A histidine on a helix of the target, thioredoxin, sits amid the site studied here, with hydrophobic and acidic side chains farther along the chain. The binder is a nanobody, numbered sequentially along its chain. Structures and outcomes alike are computed, not measured, with each effect reflecting how a model rates the interface.

Target: MKFEQPDDIQLDGLAERLDGLEETWGNALEKNLIEMNLDPNLKHSVIFIDNLETRVFCCEECDHWRRVEIRVYNEIADRKMCEDCDENY

Starting design: QVQLVESGGGSVQPGGSLRLSCVVSGYTVSGLGFGWFRQVPGKGLEWVSGINGGSGNTYYADSVKGRFTISQDNAKNTVYLQMNSLKPEDTAMYYCAAYGERSTPFSEDAYWGKGTQVTVSS

A model of the two together, with the target as the first chain:
């Protein structure tokens, strides 16, 4: 039986690859899904995106991939960002 | 048995608004992932927006972020796409796709509607 959604080990590995990259969300995901021999169409699955975003996110202020533990809500910008970007407000 | 029917397309001038609907029958929207896709004649499909029917989390392509809003109405078993500040480059056939928890929009068991045309021109 072949699963189309990655398991937790695969998601953790993908998050490790993404963490620290400075690339657009779509480009980073497509490249790293392919390198892990995963279906690149996963980038269009909201189920996959929800699962990945429990681990990492792409900060809209600096375009860096960060661990979600440093994600904060900035009331001035009315959006989520990494703690480093939040400090500049 | 599962069917998706899009509606709400039409012609508008630049800057106008439209609201697309995707009515789902044969399955409950809260158990599915959803995506809106669009296709310009002579080009491939472009992902526009998605919503997880279970979590309610929403996602958008950069080209529509801030202008389009995806939502769901579980009582009507319907997914919506509110399109504001429409541009000529938004002209396309818009499709709704639905897929289960273990699938993607391009999986063999994904469901697609027949599309609704959106035309933005002066």
């Amino acid at each position: 039986m072949k699963f189309e959604q990655p398991d937790d080990i695969q998601l953790d590995g993908l998050a490790e690859r993404l963490d620290g990259l400075e690339e657009t969300w779509g480009n980073a995901l497509e490249k790293n899904l392919i390198e892990m021999n995963l279906d690149p169409n996963l980038k269009h699955s909201v189920i996959f995106i929800d699962n990945l975003e429990t681990r990492v996110f792409c900060c809209e202020e600096c375009d860096h991939w960060r661990r979600v533990e440093i994600r904060v809500y900035n009331e001035i910008a009315d959006r989520k960002m990494c703690e480093d970007c939040d400090e500049n407000y | 048995q599962v069917q998706l029917v899009e509606s709400g397309g039409g012609s508008v001038q630049p800057g106008g608004s439209l609201r697309l609907s995707c009515v789902v029958s044969g399955y409950t929207v809260s158990g599915l992932g959803f995506g809106w896709f669009r296709q310009v004649p002579g080009k491939g499909l472009e992902w526009v927006s998605g919503i997880n029917g279970g979590s309610g989390n929403t996602y958008y392509a950069d080209s529509v972020k801030g202008r389009f809003t995806i939502s769901q109405d579980n009582a009507k078993n319907t997914v919506y796409l509110q399109m504001n500040s429409l541009k000529p480059e938004d002209t396309a056939m818009y499709y709704c796709a639905a897929y289960g928890e273990r699938s993607t929009p391009f999986s063999e068991d994904a469901y697609w509607g027949k599309g609704t045309q959106v035309t933005v021109s002066s």

The binder's CDR2 loop gathers around target Asp50, while CDR3 lies along target Asn41 to Ile47. This is our first working design.

Does G50L/Y99I/G100W retain, exceed or fall short of its binding?

Prediction: It falls far short, and the model cannot place it reliably. Binder Tyr99 hydrogen-bonds to the backbone of target His44 and Val46, which isoleucine's side chain cannot do. Both glycines, which only graze the target, also gain bulk, so the cause is unresolved.

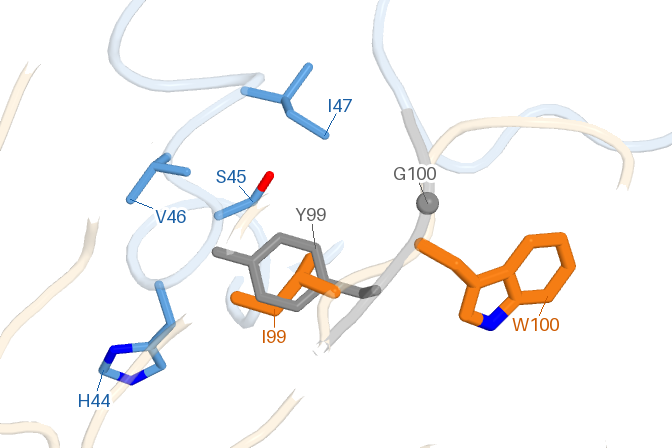
Y99I/G100W on the earlier pose by target His44 to Ile47, with old side chains gray, new ones orange and target residues blue. Throughout, dashed lines are the polar contacts of just the one model drawn; the text counts only contacts that most of the models share.

What happens to binding with F34Y/S55E/T104L?

Prediction: It likely drops sharply, with no dependable pose. Binder Ser55 hydrogen-bonds to target Asp50, which may repel a glutamate. Binder Phe34, brushing target Val46, and Thr104, against target Leu42 and Ser45, also change and could contribute.

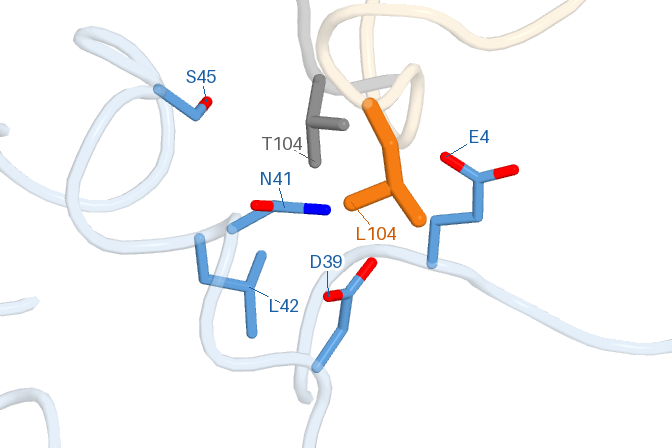
T104L on the earlier pose, near target Asn41, Leu42 and Ser45.

If you can afford only designs that improve binding, does P105Q qualify?

Prediction: It doesn't; binding falls steeply and the pose becomes uncertain. Binder Pro105 rests against target His44 and Ser45. As a lone change, this suggests that proline's compact ring, or the bend it imposes on CDR3, matters.

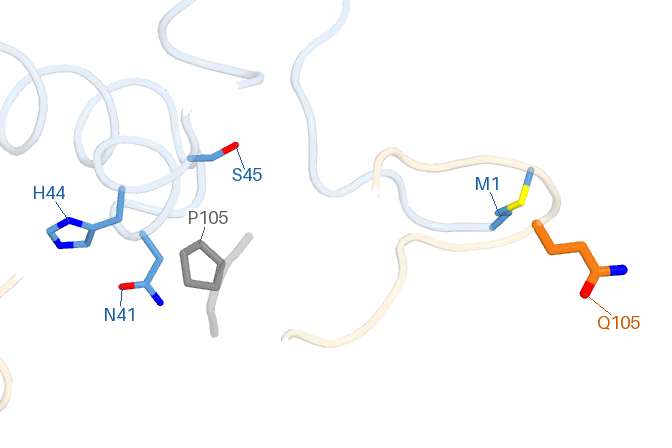
P105Q on the earlier pose, near target His44 and Ser45.

After G50R/S55G/S107M, does the binder hold more or less tightly?

Prediction: Much less tightly, it seems, with no settled pose. Binder Arg50 would bring a bulky charge near hydrophobic target Val46, and Gly55 lacks the hydroxyl that bonds to target Asp50. Either may hurt; binder Ser107 has no lasting contact to lose.

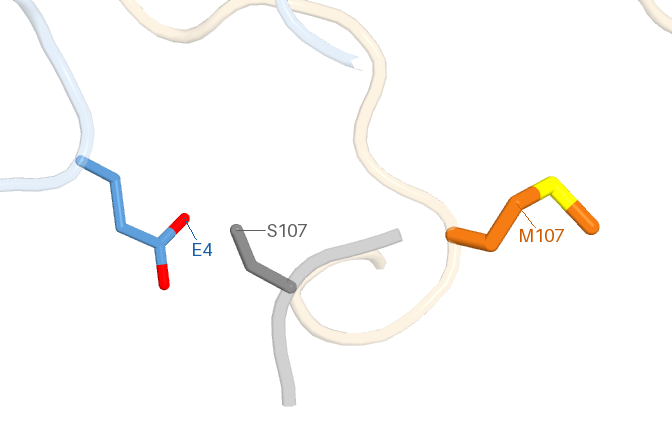
S107M on the earlier pose, with target Glu4.

Does G50V/E101V/R102W match, beat or trail the working design?

Prediction: It trails. Three marginal binder positions change: Val50 still only grazes the target, Val101 packs on target Val46 and Ile47, and Trp102 on target Gln5 and Ile47, both adding backbone hydrogen bonds. But the pose shifts and binder Ser55 loses its bond to target Asp50, which may help offset the gains.

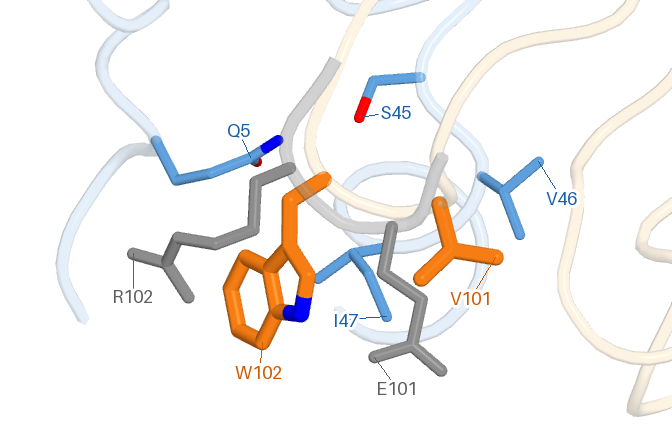
E101V/R102W near target Gln5, Val46 and Ile47, with the old binder laid onto the new pose.

How does binding respond to T104R/P105L/F106L?

Prediction: It likely plunges, leaving no trustworthy pose. These CDR3 residues cover target Asn41, Leu42, His44 and Ser45. Losing the proline may be enough, given P105Q, though its neighbors cannot be cleared.

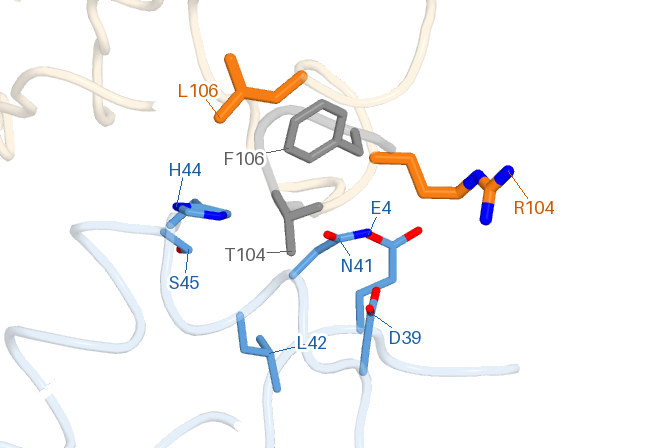
T104R/F106L on the earlier pose, near target Asn41, Leu42, His44 and Ser45.

Is T58R/Y59K/R102D worth making if only stronger binding counts?

Prediction: It is; binding rises greatly. Binder position 58, previously without a steady contact, now forms a salt bridge to target Asp78. Binder Lys59 gives up tyrosine's bond to target Asp50 but pairs with target Glu53 and lies against Trp25 and Ile49. The backbone of binder Asp102 bonds to target Gln5.

The pose shifts too, bringing binder Trp47 onto target Trp25 and binder Asp62 to target Thr24. Positive charges plausibly suit this acidic surface, though no single change can take the credit. All three enter the working design.

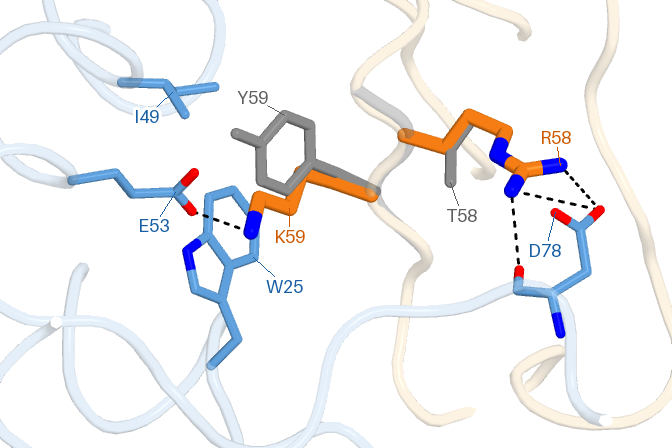
T58R/Y59K near target Trp25, Ile49, Glu53 and Asp78, with the old binder laid onto the new pose.

Does Y99Q/P105R/F106M tighten or loosen the binder's grip?

Prediction: It seems to loosen it greatly, and no clear pose emerges. Binder Tyr99 and Pro105 press on target His44, and binder Phe106 on target Asn41. Trading three rings for flexible chains may undo that fit.

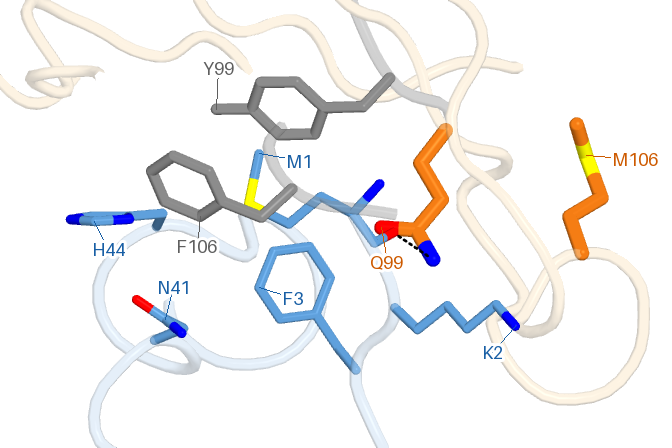
Y99Q/F106M near target Phe3, Asn41 and His44.

Does I51M/K59M/D102Y keep, surpass or fall below the working design's binding?

Prediction: It falls far below. Binder Met59 still lies against target Trp25 and Ile49 but cannot pair with Glu53, and binder Arg58 loses its bridge to target Asp78. Binder Tyr102 exchanges the bond to target Gln5 for packing on Ile47, while Met51 makes no steady contact. Hydrophobic packing seems a poor substitute for the charge pairs.

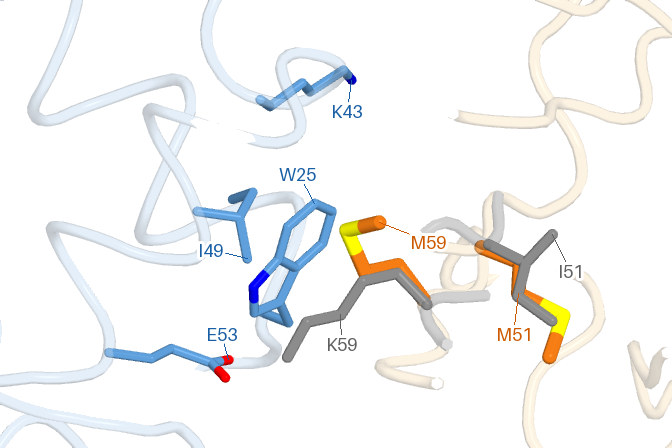
I51M/K59M near target Trp25, Ile49 and Glu53.

What does G50L alone do to binding?

Prediction: It likely goes up. Binder Gly50 has no steady contact, whereas leucine reaches target His44 and Ile49, probably filling a gap. The same change appeared in the first design, with other changes and before the pose shifted, so a group's result need not apply to each member. Leu50 joins the working design.

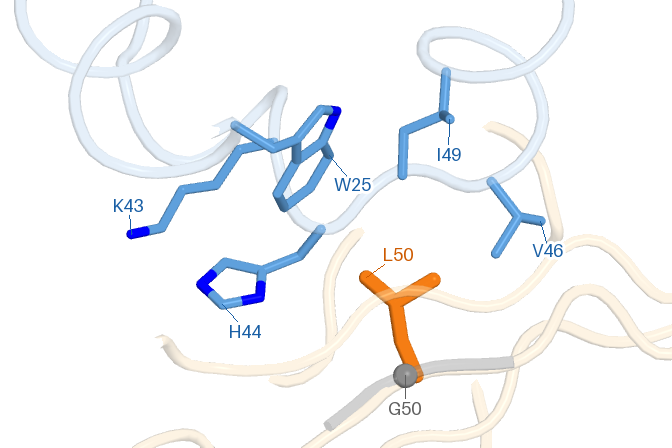
G50L among target Trp25, His44, Val46 and Ile49.

Would N52D/R58F/D102G earn a place in a budget reserved for improvements?

Prediction: No; binding drops steeply and the pose is unresolved. Binder Asn52 hydrogen-bonds to target Asp50, so aspartate would set like charges together. Binder Phe58 cannot form the bridge to target Asp78, and Gly102 may loosen the loop beside target Gln5.

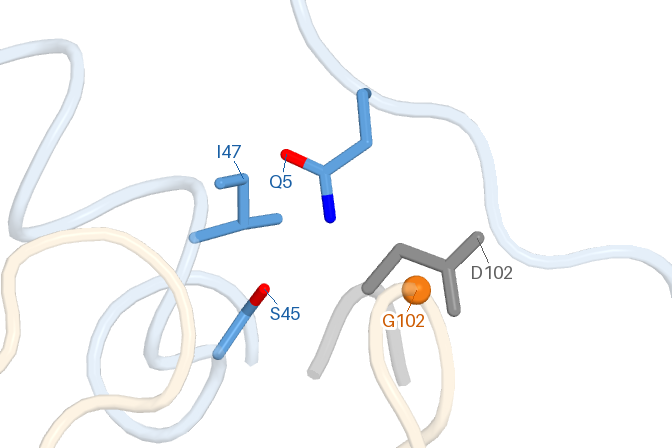
D102G on the earlier pose, near target Gln5, Ser45 and Ile47.

With N52D/Y99F/P105R, is binding stronger or weaker?

Prediction: Far weaker, it seems, again without a credible pose. The possible repulsion from target Asp50 returns, while binder Tyr99 loses its hydroxyl and Pro105 its ring, both beside target His44. Any of these could be responsible.

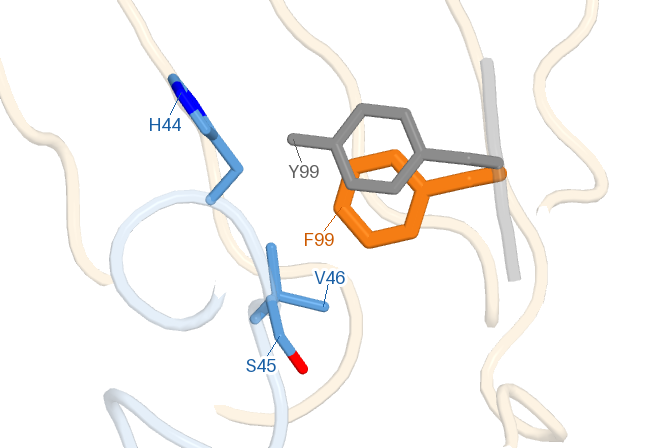
Y99F on the earlier pose, near target His44, Ser45 and Val46.

Does V29I/E101Q/T104F equal, exceed or lag behind the working design?

Prediction: It exceeds it. Binder Gln101 keeps the backbone bonds to target Ser45, Val46 and Ile47, while its packing moves from Ile47 to Val46. Binder Phe104 meets target Phe3 and Asn41, as threonine did; Ile29 has no steady contact, and Phe106 loses its packing.

The contacts do not clearly explain the gain, though a ring beside target Phe3, or one less negative charge near an acidic target, might help. All three changes are carried forward.

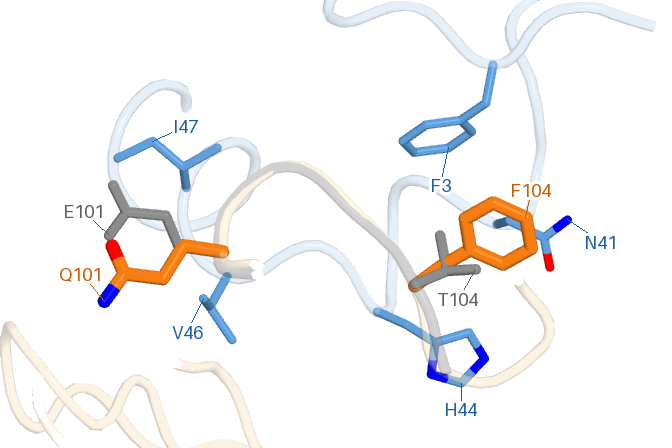
E101Q/T104F near target Phe3, Asn41, Val46 and Ile47.

Where does binding go with I51W/R58Y/F104S?

Prediction: Likely far down. Binder Tyr58 forfeits the bridge to target Asp78, Ser104 keeps target Phe3 but loses Asn41, and Trp51 finds no steady partner. Binder Leu50 also slips from target His44 toward Trp25, suggesting wider disturbance.

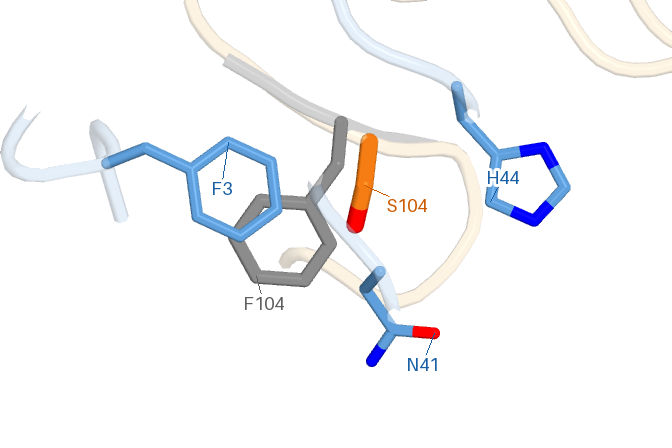
F104S near target Phe3, Asn41 and His44.

If only gains in binding justify the cost, does Y99F/Q101H/D102A pass?

Prediction: It doesn't; binding falls sharply. Binder Phe99 no longer bonds to target His44, and His101 and Ala102 merely brush target Ile47, their backbone bonds gone. Binder Arg58 loses target Asp78 too. Backbone bonds evidently can depend on the side chains that position a loop.

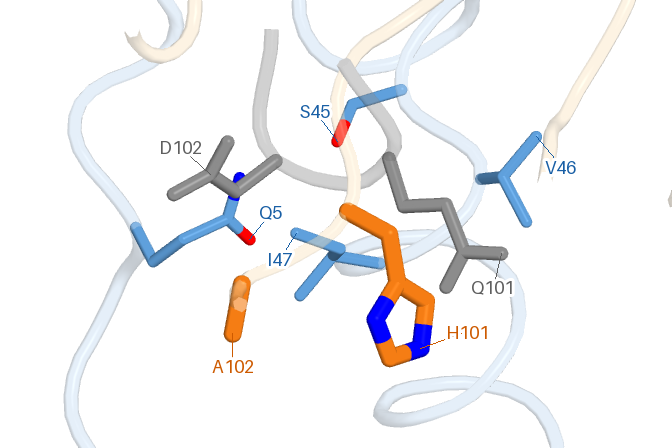
Q101H/D102A near target Gln5, Ser45, Val46 and Ile47.

After S55I, does the binder cling more or less firmly?

Prediction: Less firmly, it seems. Binder Ile55 touches target Asp50 but cannot replace serine's hydrogen bond. With nothing else changed, this suggests that the carboxylate prefers a polar partner.

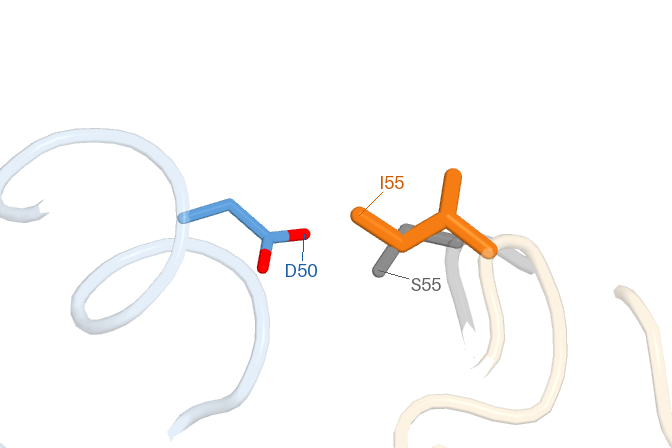
S55I beside target Asp50.

Does S55V/D102A/S103R preserve, improve on or fall short of the working design's binding?

Prediction: It falls far short. Binder Val55 loses the bond to target Asp50, although Ala102 keeps its backbone bond to target Gln5 and Arg103 gains contacts with target Phe3 and Ser45. Binder Phe37 and Tyr99 stop packing on target His44, which may deepen the loss.

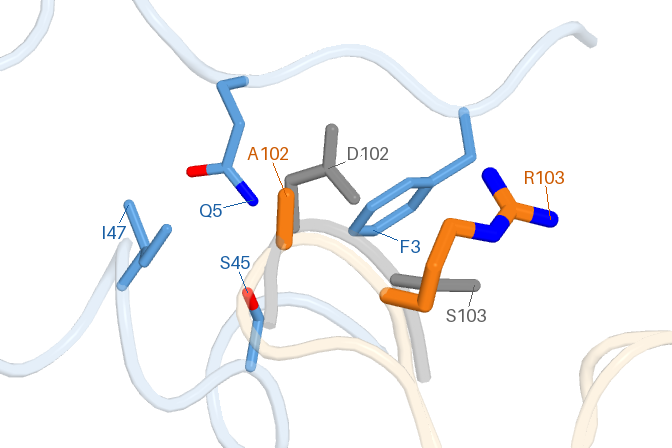
D102A/S103R near target Phe3, Gln5, Ser45 and Ile47.

The best design overall carries V29I/G50L/T58R/Y59K/E101Q/R102D/T104F. It is predicted to bind far better than the start, with a confidently modelled interface.

Final design: QVQLVESGGGSVQPGGSLRLSCVVSGYTISGLGFGWFRQVPGKGLEWVSLINGGSGNRKYADSVKGRFTISQDNAKNTVYLQMNSLKPEDTAMYYCAAYGQDSFPFSEDAYWGKGTQVTVSS

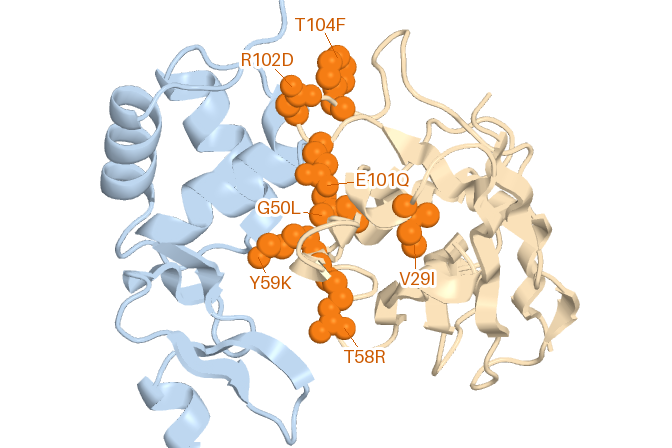
The final complex, with the target pale blue, the binder pale orange and side chains that differ from the start as orange spheres.

For this target, the predictions favor surrounding its His44 with rings and hydrophobic side chains: binder Phe37, Trp47, Leu50, Tyr99 and Pro105. Leu50 and Pro105 have support from single changes, while Tyr99, which also bonds to the target backbone, was only replaced in groups.

The target's acidic residues appear to want hydrogen-bond donors and positive charges: binder Asn52, Ser55 and Asn57 for Asp50, Lys59 for Glu53, and Arg58 for Asp78. In CDR3, the favored arrangement keeps the backbone of binder positions 101 and 102 bonded to target Ser45 through Ile47 and to Gln5, with binder Phe104 against target Phe3 and Asn41.

The predictions argue against acidic or hydrophobic replacements facing target Asp50, giving up the salt bridges for extra packing, and disturbing binder Tyr99 or Pro105.